Q: What surface does this nanobody cover on its target, a PilZ domain-containing protein from Cystobacterineae?

Target: MSSSSSQGRDKRVYPRIQVALTAHCRIGNRFIRDAVADLSEGGLYLRTREPAREGTAVRVALALPFADGPRYCTLVGSVARVDRDSRGLTKGLGVSFETIETEVPDREALKGFLAKAG

Starting nanobody: EVQLVESGGGLVQAGESLRLSCAASGSISSGNTMGWYRQPPGKQREGVAAIWGNGPLDYAESVKGRFAISKANAKNTVYLQMNSLRPEDTAVYYCKVIGLRGDYWGQGTQVTVSS

Folding the sequences together gives this model.
């Protein structure tokens, strides 16, 4: 009985890929702009110092590169996880998307981008 | 160096309209987020509306359908058209730019809506 409690368990339904994108976000009542470290159909990870609580509403815009130019993809979700550094300060936020509140073209654009990048 | 100057605030009656302007001096990247915050009396500052880069607009739920954000590319200016004003819209309104070299805030303009 030597395994850590979370080893080998993936709670995410969707595969994540590493990306080099900048997100424009509303987190609760604040607007930010920070780097996205990874992205999936179900969420993303923001590298941000912005404090937030789990459950806080998030709206995100990504400029996804396509052959005919960048296309903004707007995604709605909430803070699912708050990562902290050794000093207890926020170093990143895991965001979980809400597919019902995201428009079909935005979901399809995200899906298309991930299929090509994957 | 970026400076932001708000104008257009004032005292109005409920149901009336105001248009706020925020003129930016210096270089503003088209990729920046530009927007408006407000701070109602006794409350924390809250985001009202934003233009995200060259892309989508975002609004707080409480102002959707009544407020409209826009920008004039040639004038380096962002606007907030505020229609059907209500007493709860009373606040100091701040322009904000989230830029590559940090965030920039205006000094604020008071909007007071009386019944």
């Amino acid at each position: 009985m030597s395994s850590s409690s979370s080893q080998g368990r993936d709670k995410r339904v969707y595969p994540r890929i590493q990306v080099a994108l900048t997100a424009h976000c509303r987190i609760g009542n604040r607007f930010i702009r920070d780097a996205v470290a990874d992205l999936s159909e179900g969420g993303l990870y923001l590298r941000t110092r912005e404090p937030a609580r789990e459950g806080t509403a998030v709206r995100v815009a990504l400029a996804l590169p396509f052959a005919d130019g960048p296309r903004y993809c707007t995604l709605v979700g909430s803070v699912a996880r708050v990562d902290r550094d050794s000093r207890g300060l926020t170093k990143g936020l895991g965001v979980s998307f809400e597919t019902i509140e995201t428009e079909v073209p935005d979901r399809e654009a995200l899906k298309g981008f991930l299929a090509k990048a994957g | 160096e970026v400076q932001l100057v708000e104008s257009g605030g004032g005292l109005v009656q409920a149901g009336e309209s105001l248009r706020l302007s925020c003129a930016a001096s210096g270089s503003i990247s088209s990729g920046n987020t530009m927007g408006w915050y407000r701070q109602p009396p006794g409350k924390q500052r809250e985001g009202v509306a934003a233009i995200w880069g060259n892309g989508p607009l975002d609004y707080a739920e409480s102002v959707k359908g009544r407020f409209a954000i826009s920008k004039a590319n040639a004038k380096n200016t962002v606007y907030l058209q505020m229609n059907s004003l209500r007493p709860e819209d009373t606040a100091v309104y701040y322009c904000k730019v989230i830029g590559l070299r940090g965030d920039y805030w205006g000094q604020g303009t008071q909007v007071t809506v009386s019944s």

A: It covers several strands and a loop, where the target's Arg26, Arg30, Arg33 and Arg59 lie among His24, Phe31, Ile32, Ala61 and Tyr72. Numbering is sequential along each chain, with no antibody scheme. All structures and binding effects here come from computation, not measurement.

Q: Each variant is compared with the current lead, initially the starting nanobody. Its framework-adjacent CDR2 residue Ala50 rests against the target's Phe31. True or false: Ala50Ser changes predicted binding very little.

A: True, so the current lead stays. Serine keeps the contact, suggesting that either small side chain fits.

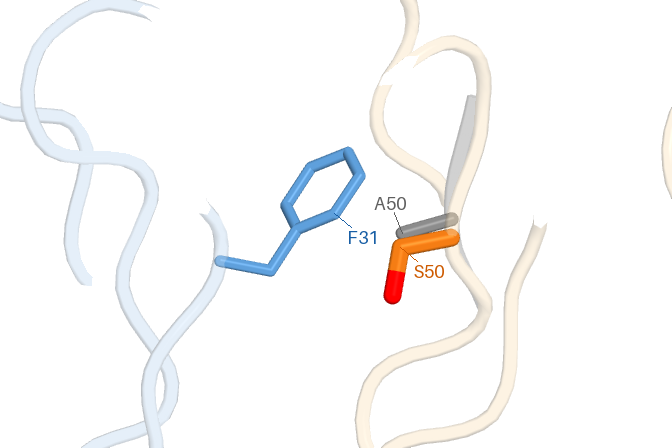
Ala50Ser beside the target's Phe31, with the old side chain gray, the new one orange and target residues blue. The close-ups each come from a single predicted structure, whose polar contacts are dashed; a bond that most other predictions lack is treated as absent in the text.

Q: The binder's Gly55 in CDR2 grazes the target's Tyr72, and Leu100 in CDR3 lies against its Arg33. Is Gly55Asp with Leu100Gly likely to gain or lose affinity?

A: Likely to lose a great deal. No reliable binding arrangement emerges, and the pairing leaves neither mutation individually accountable.

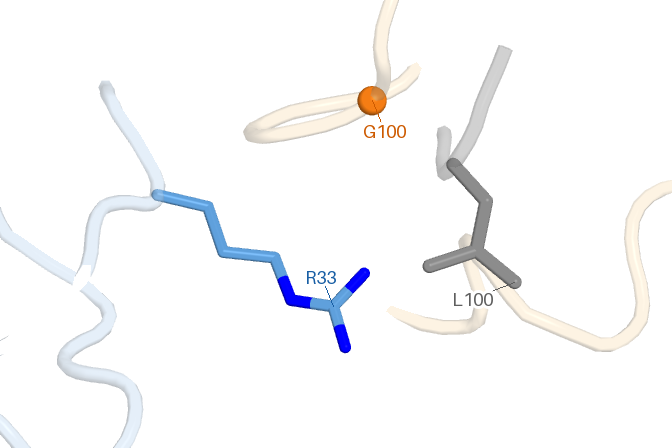
Leu100Gly near the target's Arg33, with the variant overlaid on the earlier design's pose.

Q: Gly53 in CDR2 only brushes the target's His24 and Tyr72. Is Gly53Val predicted to gain affinity?

A: No, predicted affinity drops. Valine contacts both residues, but the binder's Asn54 loses its backbone hydrogen bond to Tyr72, and its Pro56 leaves the target's Ala61 and Tyr72. The added bulk probably displaces the loop.

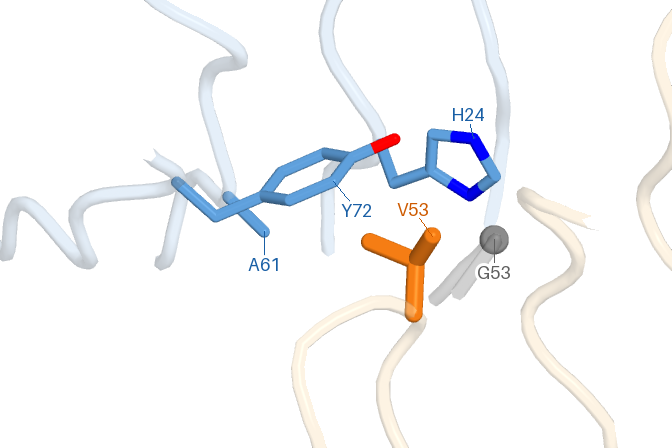
Gly53Val with the target's His24, Ala61 and Tyr72.

Q: Asp58 in CDR2 forms salt bridges with the target's Arg26 and Arg59 and touches its Phe31. Ile98 in CDR3 sits against the target's Phe31 and Ile32. Before I order Asp58Glu with Ile98Asp, is it expected to hurt binding?

A: Yes, predicted binding suffers. Glu58 keeps both bridges, while Asp98 gains one to the target's Arg33 but abandons Phe31 and Ile32. Losing that hydrophobic contact may outweigh the new charge pair, though either mutation could be responsible.

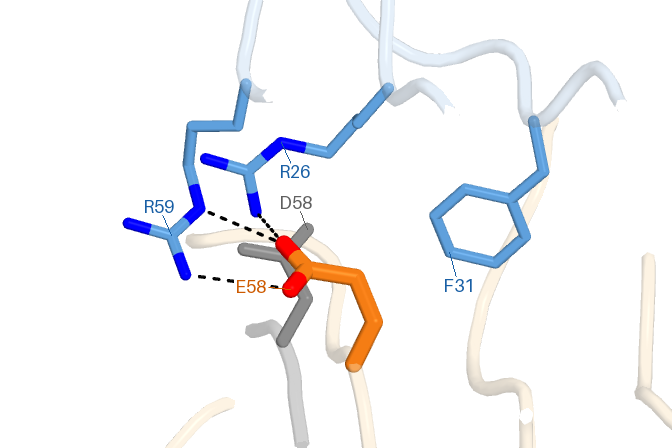
Asp58Glu with the target's Arg26, Phe31 and Arg59.

Q: Gly31 in CDR1 sits at the fringe of the target's His24 and Arg33. Does Gly31Phe, together with Ile98Arg at that hydrophobic contact, make a stronger predicted partner?

A: No, a far weaker one, with no dependable docking. Phenylalanine may crowd CDR1, or arginine may be repelled by the target's Arg33; this variant cannot separate the two.

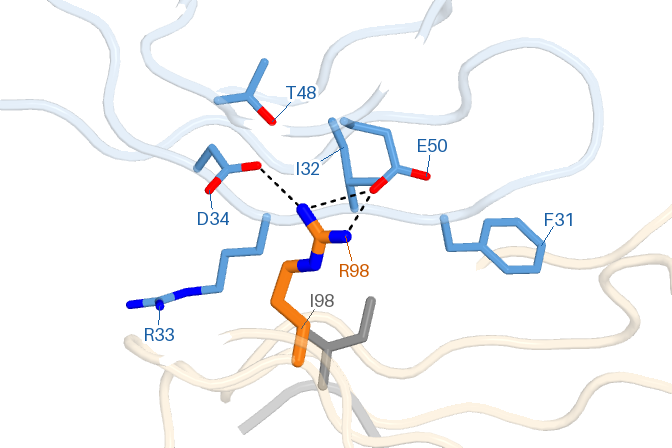
Ile98Arg with the target's Phe31, Ile32, Arg33, Asp34, Thr48 and Glu50.

Q: Asn54 in CDR2 makes a backbone hydrogen bond to the target's Tyr72, and Ile98 still meets its Phe31 and Ile32. How does predicted affinity change with Asn54Glu and Ile98Leu?

A: It holds steady, and the current lead stays. Both contacts survive, plausibly because a backbone bond needs no particular side chain and leucine is as hydrophobic as isoleucine.

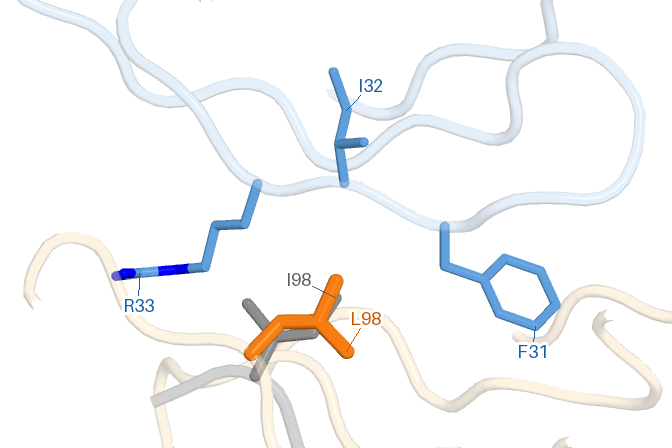
Ile98Leu with the target's Phe31, Ile32 and Arg33.

Q: Trp52 in CDR2 spans the target's His24, Cys25, Arg26, Arg59, Val60 and Ala61, while Leu100 touches its Arg33. True or false: Trp52Tyr with Leu100Phe changes predicted binding very little.

A: True, and neither is kept. Tyr52 contacts the target's His24, Phe31 and Ala61, and Phe100 stays against Arg33. A smaller ring seems adequate at 52, although the two effects could offset each other.

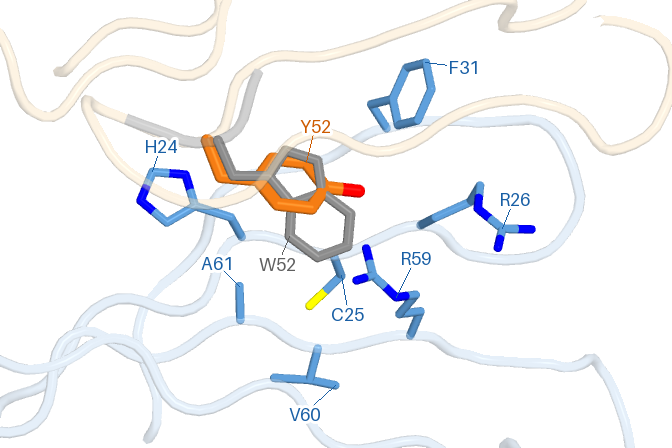
Trp52Tyr with the target's His24, Cys25, Arg26, Phe31, Arg59, Val60 and Ala61.

Q: The binder's Asp58 bridges the target's Arg26 and Arg59. Is Asp58Leu likely to gain or lose affinity?

A: Likely to lose heavily, and the complex has no convincing model. Leucine is similar in size but uncharged, so it presumably leaves both arginines without their acidic partner.

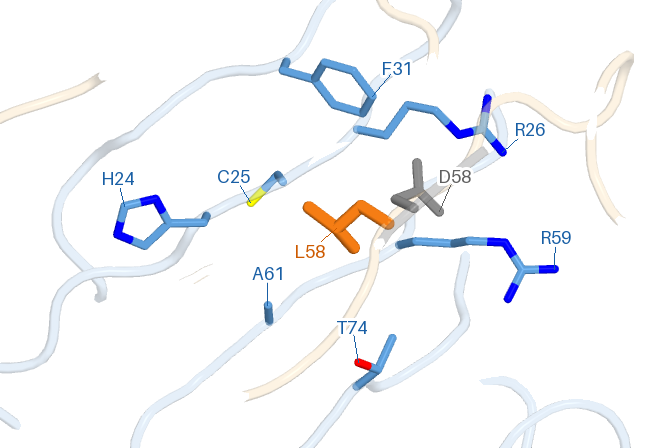
Asp58Leu with the target's His24, Cys25, Arg26, Phe31, Arg59, Ala61 and Thr74.

Q: The binder's Trp52 covers the patch around the target's His24 and Ala61. Is Trp52Thr predicted to gain affinity?

A: No, predicted affinity falls sharply, and the binder's placement becomes uncertain. Threonine is probably too short to cover a surface that an aromatic ring can span.

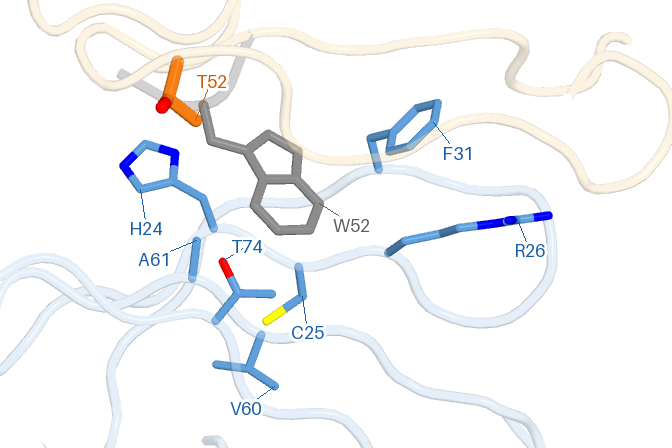
Trp52Thr with the target's His24, Cys25, Arg26, Phe31, Val60, Ala61 and Thr74.

Q: The binder's Gly55 makes only glancing contact with the target's Tyr72. Before Gly55Ala goes on the order sheet, is it expected to hurt binding?

A: Yes, predicted binding suffers badly, with no trustworthy pose. The faint original contact does not explain this. Glycine may permit a backbone turn that other residues resist, which would also fit the earlier variant containing Gly55Asp.

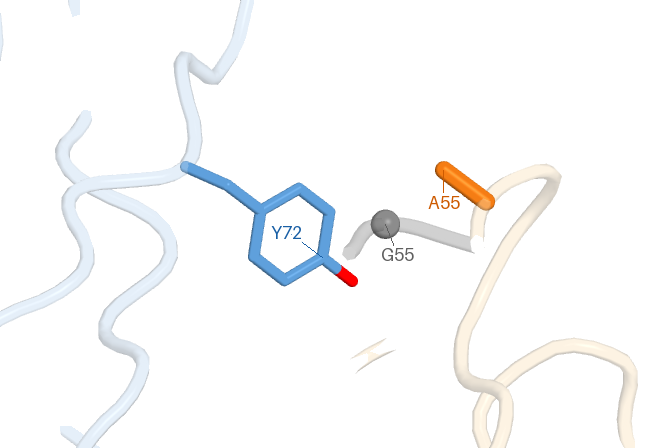
Gly55Ala near the target's Tyr72, with the variant overlaid on the earlier design's pose.

Q: The binder's Gly31 hardly reaches the target's His24 and Arg33. Does Gly31Asp give the target a stronger predicted partner?

A: Yes, and it becomes the current lead. Asp31 makes a salt bridge and a backbone hydrogen bond with Arg33. The gain probably comes from pairing with that positive charge while sacrificing no side chain.

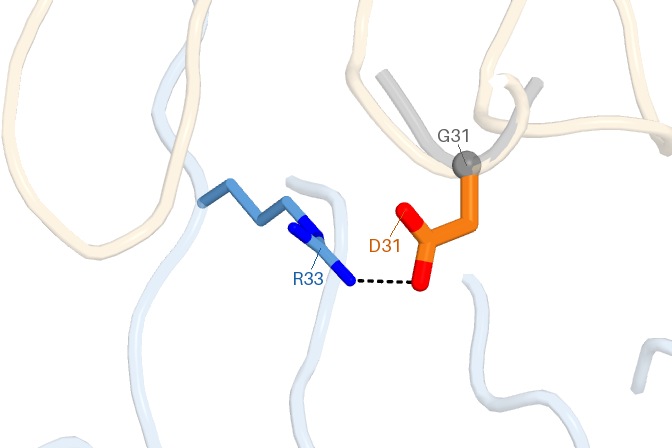
Gly31Asp beside the target's Arg33.

Q: The binder's Asp31 now holds the target's Arg33 through those two interactions. What happens to predicted affinity with Asp31Glu?

A: It falls. Glutamate loses both and only skims the target's His24 and Arg33. The charge is unchanged, so the extra methylene probably puts the carboxylate out of position.

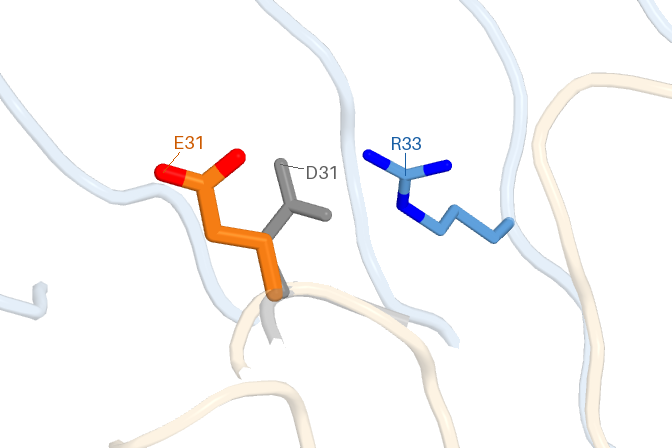
Asp31Glu beside the target's Arg33.

Q: Pro56 in CDR2 nestles against the target's Ala61 and Tyr72. True or false: Pro56Lys changes predicted binding very little.

A: False; it deteriorates severely, leaving no credible arrangement. Proline likely both stiffens the loop and supplies a compact nonpolar contact, roles poorly suited to a flexible, charged lysine.

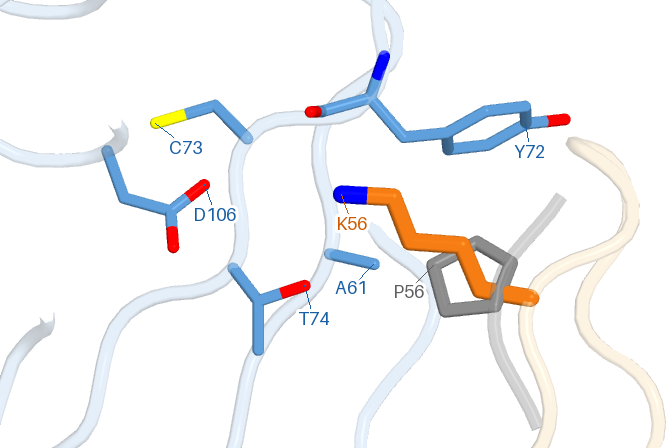
Pro56Lys with the target's Ala61, Tyr72, Cys73, Thr74 and Asp106, with the variant overlaid on the earlier design's pose.

Q: The current lead still pairs Asp31 with the target's Arg33. Is Asp31Ser likely to gain or lose affinity?

A: Likely to lose affinity. Serine retains the backbone hydrogen bond but cannot form the salt bridge. Taken with glutamate, this suggests that the position needs both negative charge and short reach.

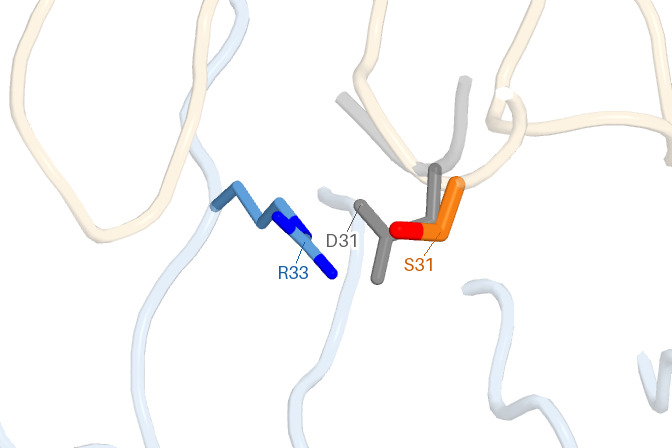
Asp31Ser beside the target's Arg33.

Q: The binder's Gly55 remains just within reach of the target's Tyr72. Is Gly55Ile predicted to gain affinity?

A: No, it brings a large predicted loss. Isoleucine does contact Tyr72, but the binder's Trp52 shifts from the target's Cys25 and Arg26 toward Leu62, Ala63 and Tyr72. As with alanine, replacing glycine probably distorts CDR2.

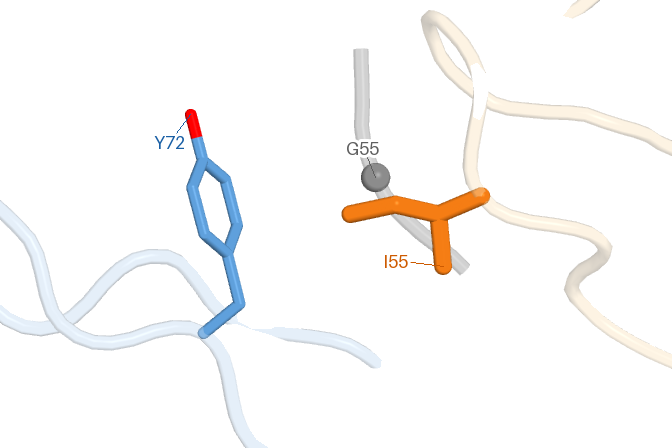
Gly55Ile beside the target's Tyr72.

Q: In the current lead, Trp52 touches the target's His24, Cys25, Arg26, Arg59 and Ala61. Before I order Trp52Phe, is it expected to hurt binding?

A: No, it is predicted to help and becomes the current lead. Phe52 contacts the target's His24, Cys25, Phe31 and Ala61, and the binder's framework Gly47 gains a backbone hydrogen bond to the target's Arg26. A compact ring may seat better while covering what threonine cannot. Tyrosine gave no predicted gain, but it carries a hydroxyl and came with another mutation in an earlier design.

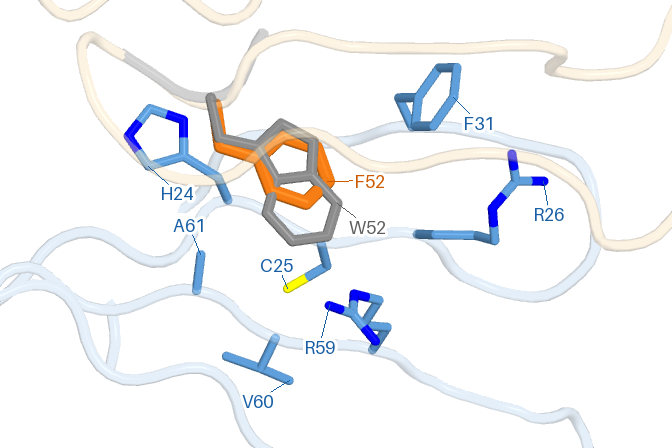
Trp52Phe with the target's His24, Cys25, Arg26, Phe31, Arg59, Val60 and Ala61.

Q: Asn32 in CDR1 grazes the target's His24 and Arg33, and Leu100 leans on that arginine. Do Asn32Asp and Leu100Lys make a stronger predicted partner?

A: Yes, and both enter the current lead. Asp32 remains peripheral and Lys100 has only faint contact with Arg33, so the contacts do not explain the gain. Extra negative charge near the arginine might help, but neither mutation can be credited alone.

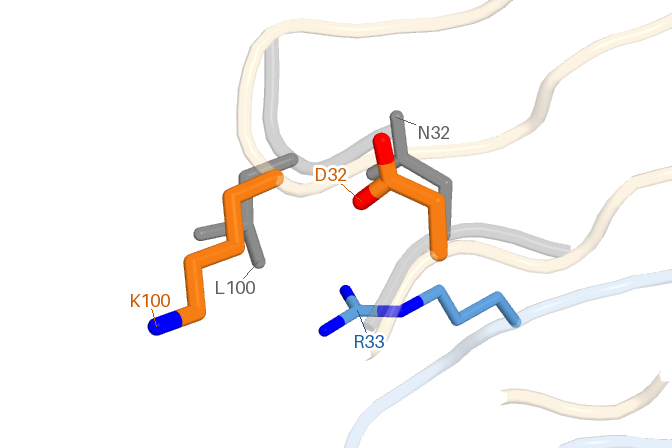
Leu100Lys and Asn32Asp near the target's Arg33.

Q: The binder's Asn54 still has its backbone hydrogen bond to the target's Tyr72. Describe the change in predicted affinity with Asn54Val.

A: It is about the same, so the current lead stays. Valine trades the bond for packing against the target's Ala63 and Tyr72, while the binder's Ile98 loses touch with the target's Ile32. The changes may roughly cancel; like the glutamate variant, this suggests a tolerant position.

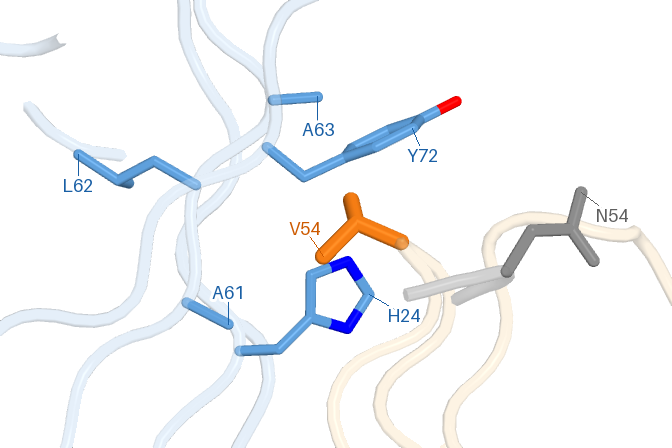
Asn54Val with the target's His24, Ala61, Leu62, Ala63 and Tyr72.

Q: Which design is best overall?

A: The one carrying Gly31Asp, Asn32Asp, Trp52Phe and Leu100Lys. Its predicted binding is far better than the starting nanobody's, and its interface is modelled with confidence.

Final nanobody: EVQLVESGGGLVQAGESLRLSCAASGSISSDDTMGWYRQPPGKQREGVAAIFGNGPLDYAESVKGRFAISKANAKNTVYLQMNSLRPEDTAVYYCKVIGKRGDYWGQGTQVTVSS

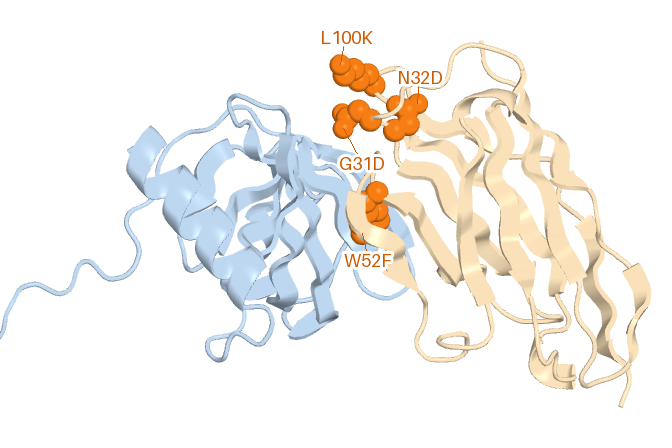
The whole final complex, with the target pale blue, the binder pale orange and side chains that differ from the start as orange spheres.

Q: What does this target want from a binder?

A: The predictions favor well-placed acids around an aromatic and hydrophobic center. The binder's Asp58 pairs with the target's Arg26 and Arg59, and its Asp31 with Arg33, where neither glutamate nor serine does as well. Position 52 favors a ring, with phenylalanine the best tried, against the target's His24, Cys25, Phe31 and Ala61. Position 98 appears to want isoleucine or leucine against the target's Phe31 and Ile32, though it was only changed in pairs.

They also favor preserving the shape of CDR2 through Gly53, Gly55 and Pro56, while positions 50 and 54 allow some freedom. The binder's Thr33 hydrogen-bonds to the target's His24, and its framework Tyr37, Glu46 and Gly47 meet the stretch from the target's Asn29 to Phe31, but none of these binder residues was varied.

The changes to avoid, on these predictions, are side chains at either CDR2 glycine, lysine at 56, a small residue at 52 and loss of the acid at 58. An added contact or salt bridge seems to help only when the surrounding interface stays in place.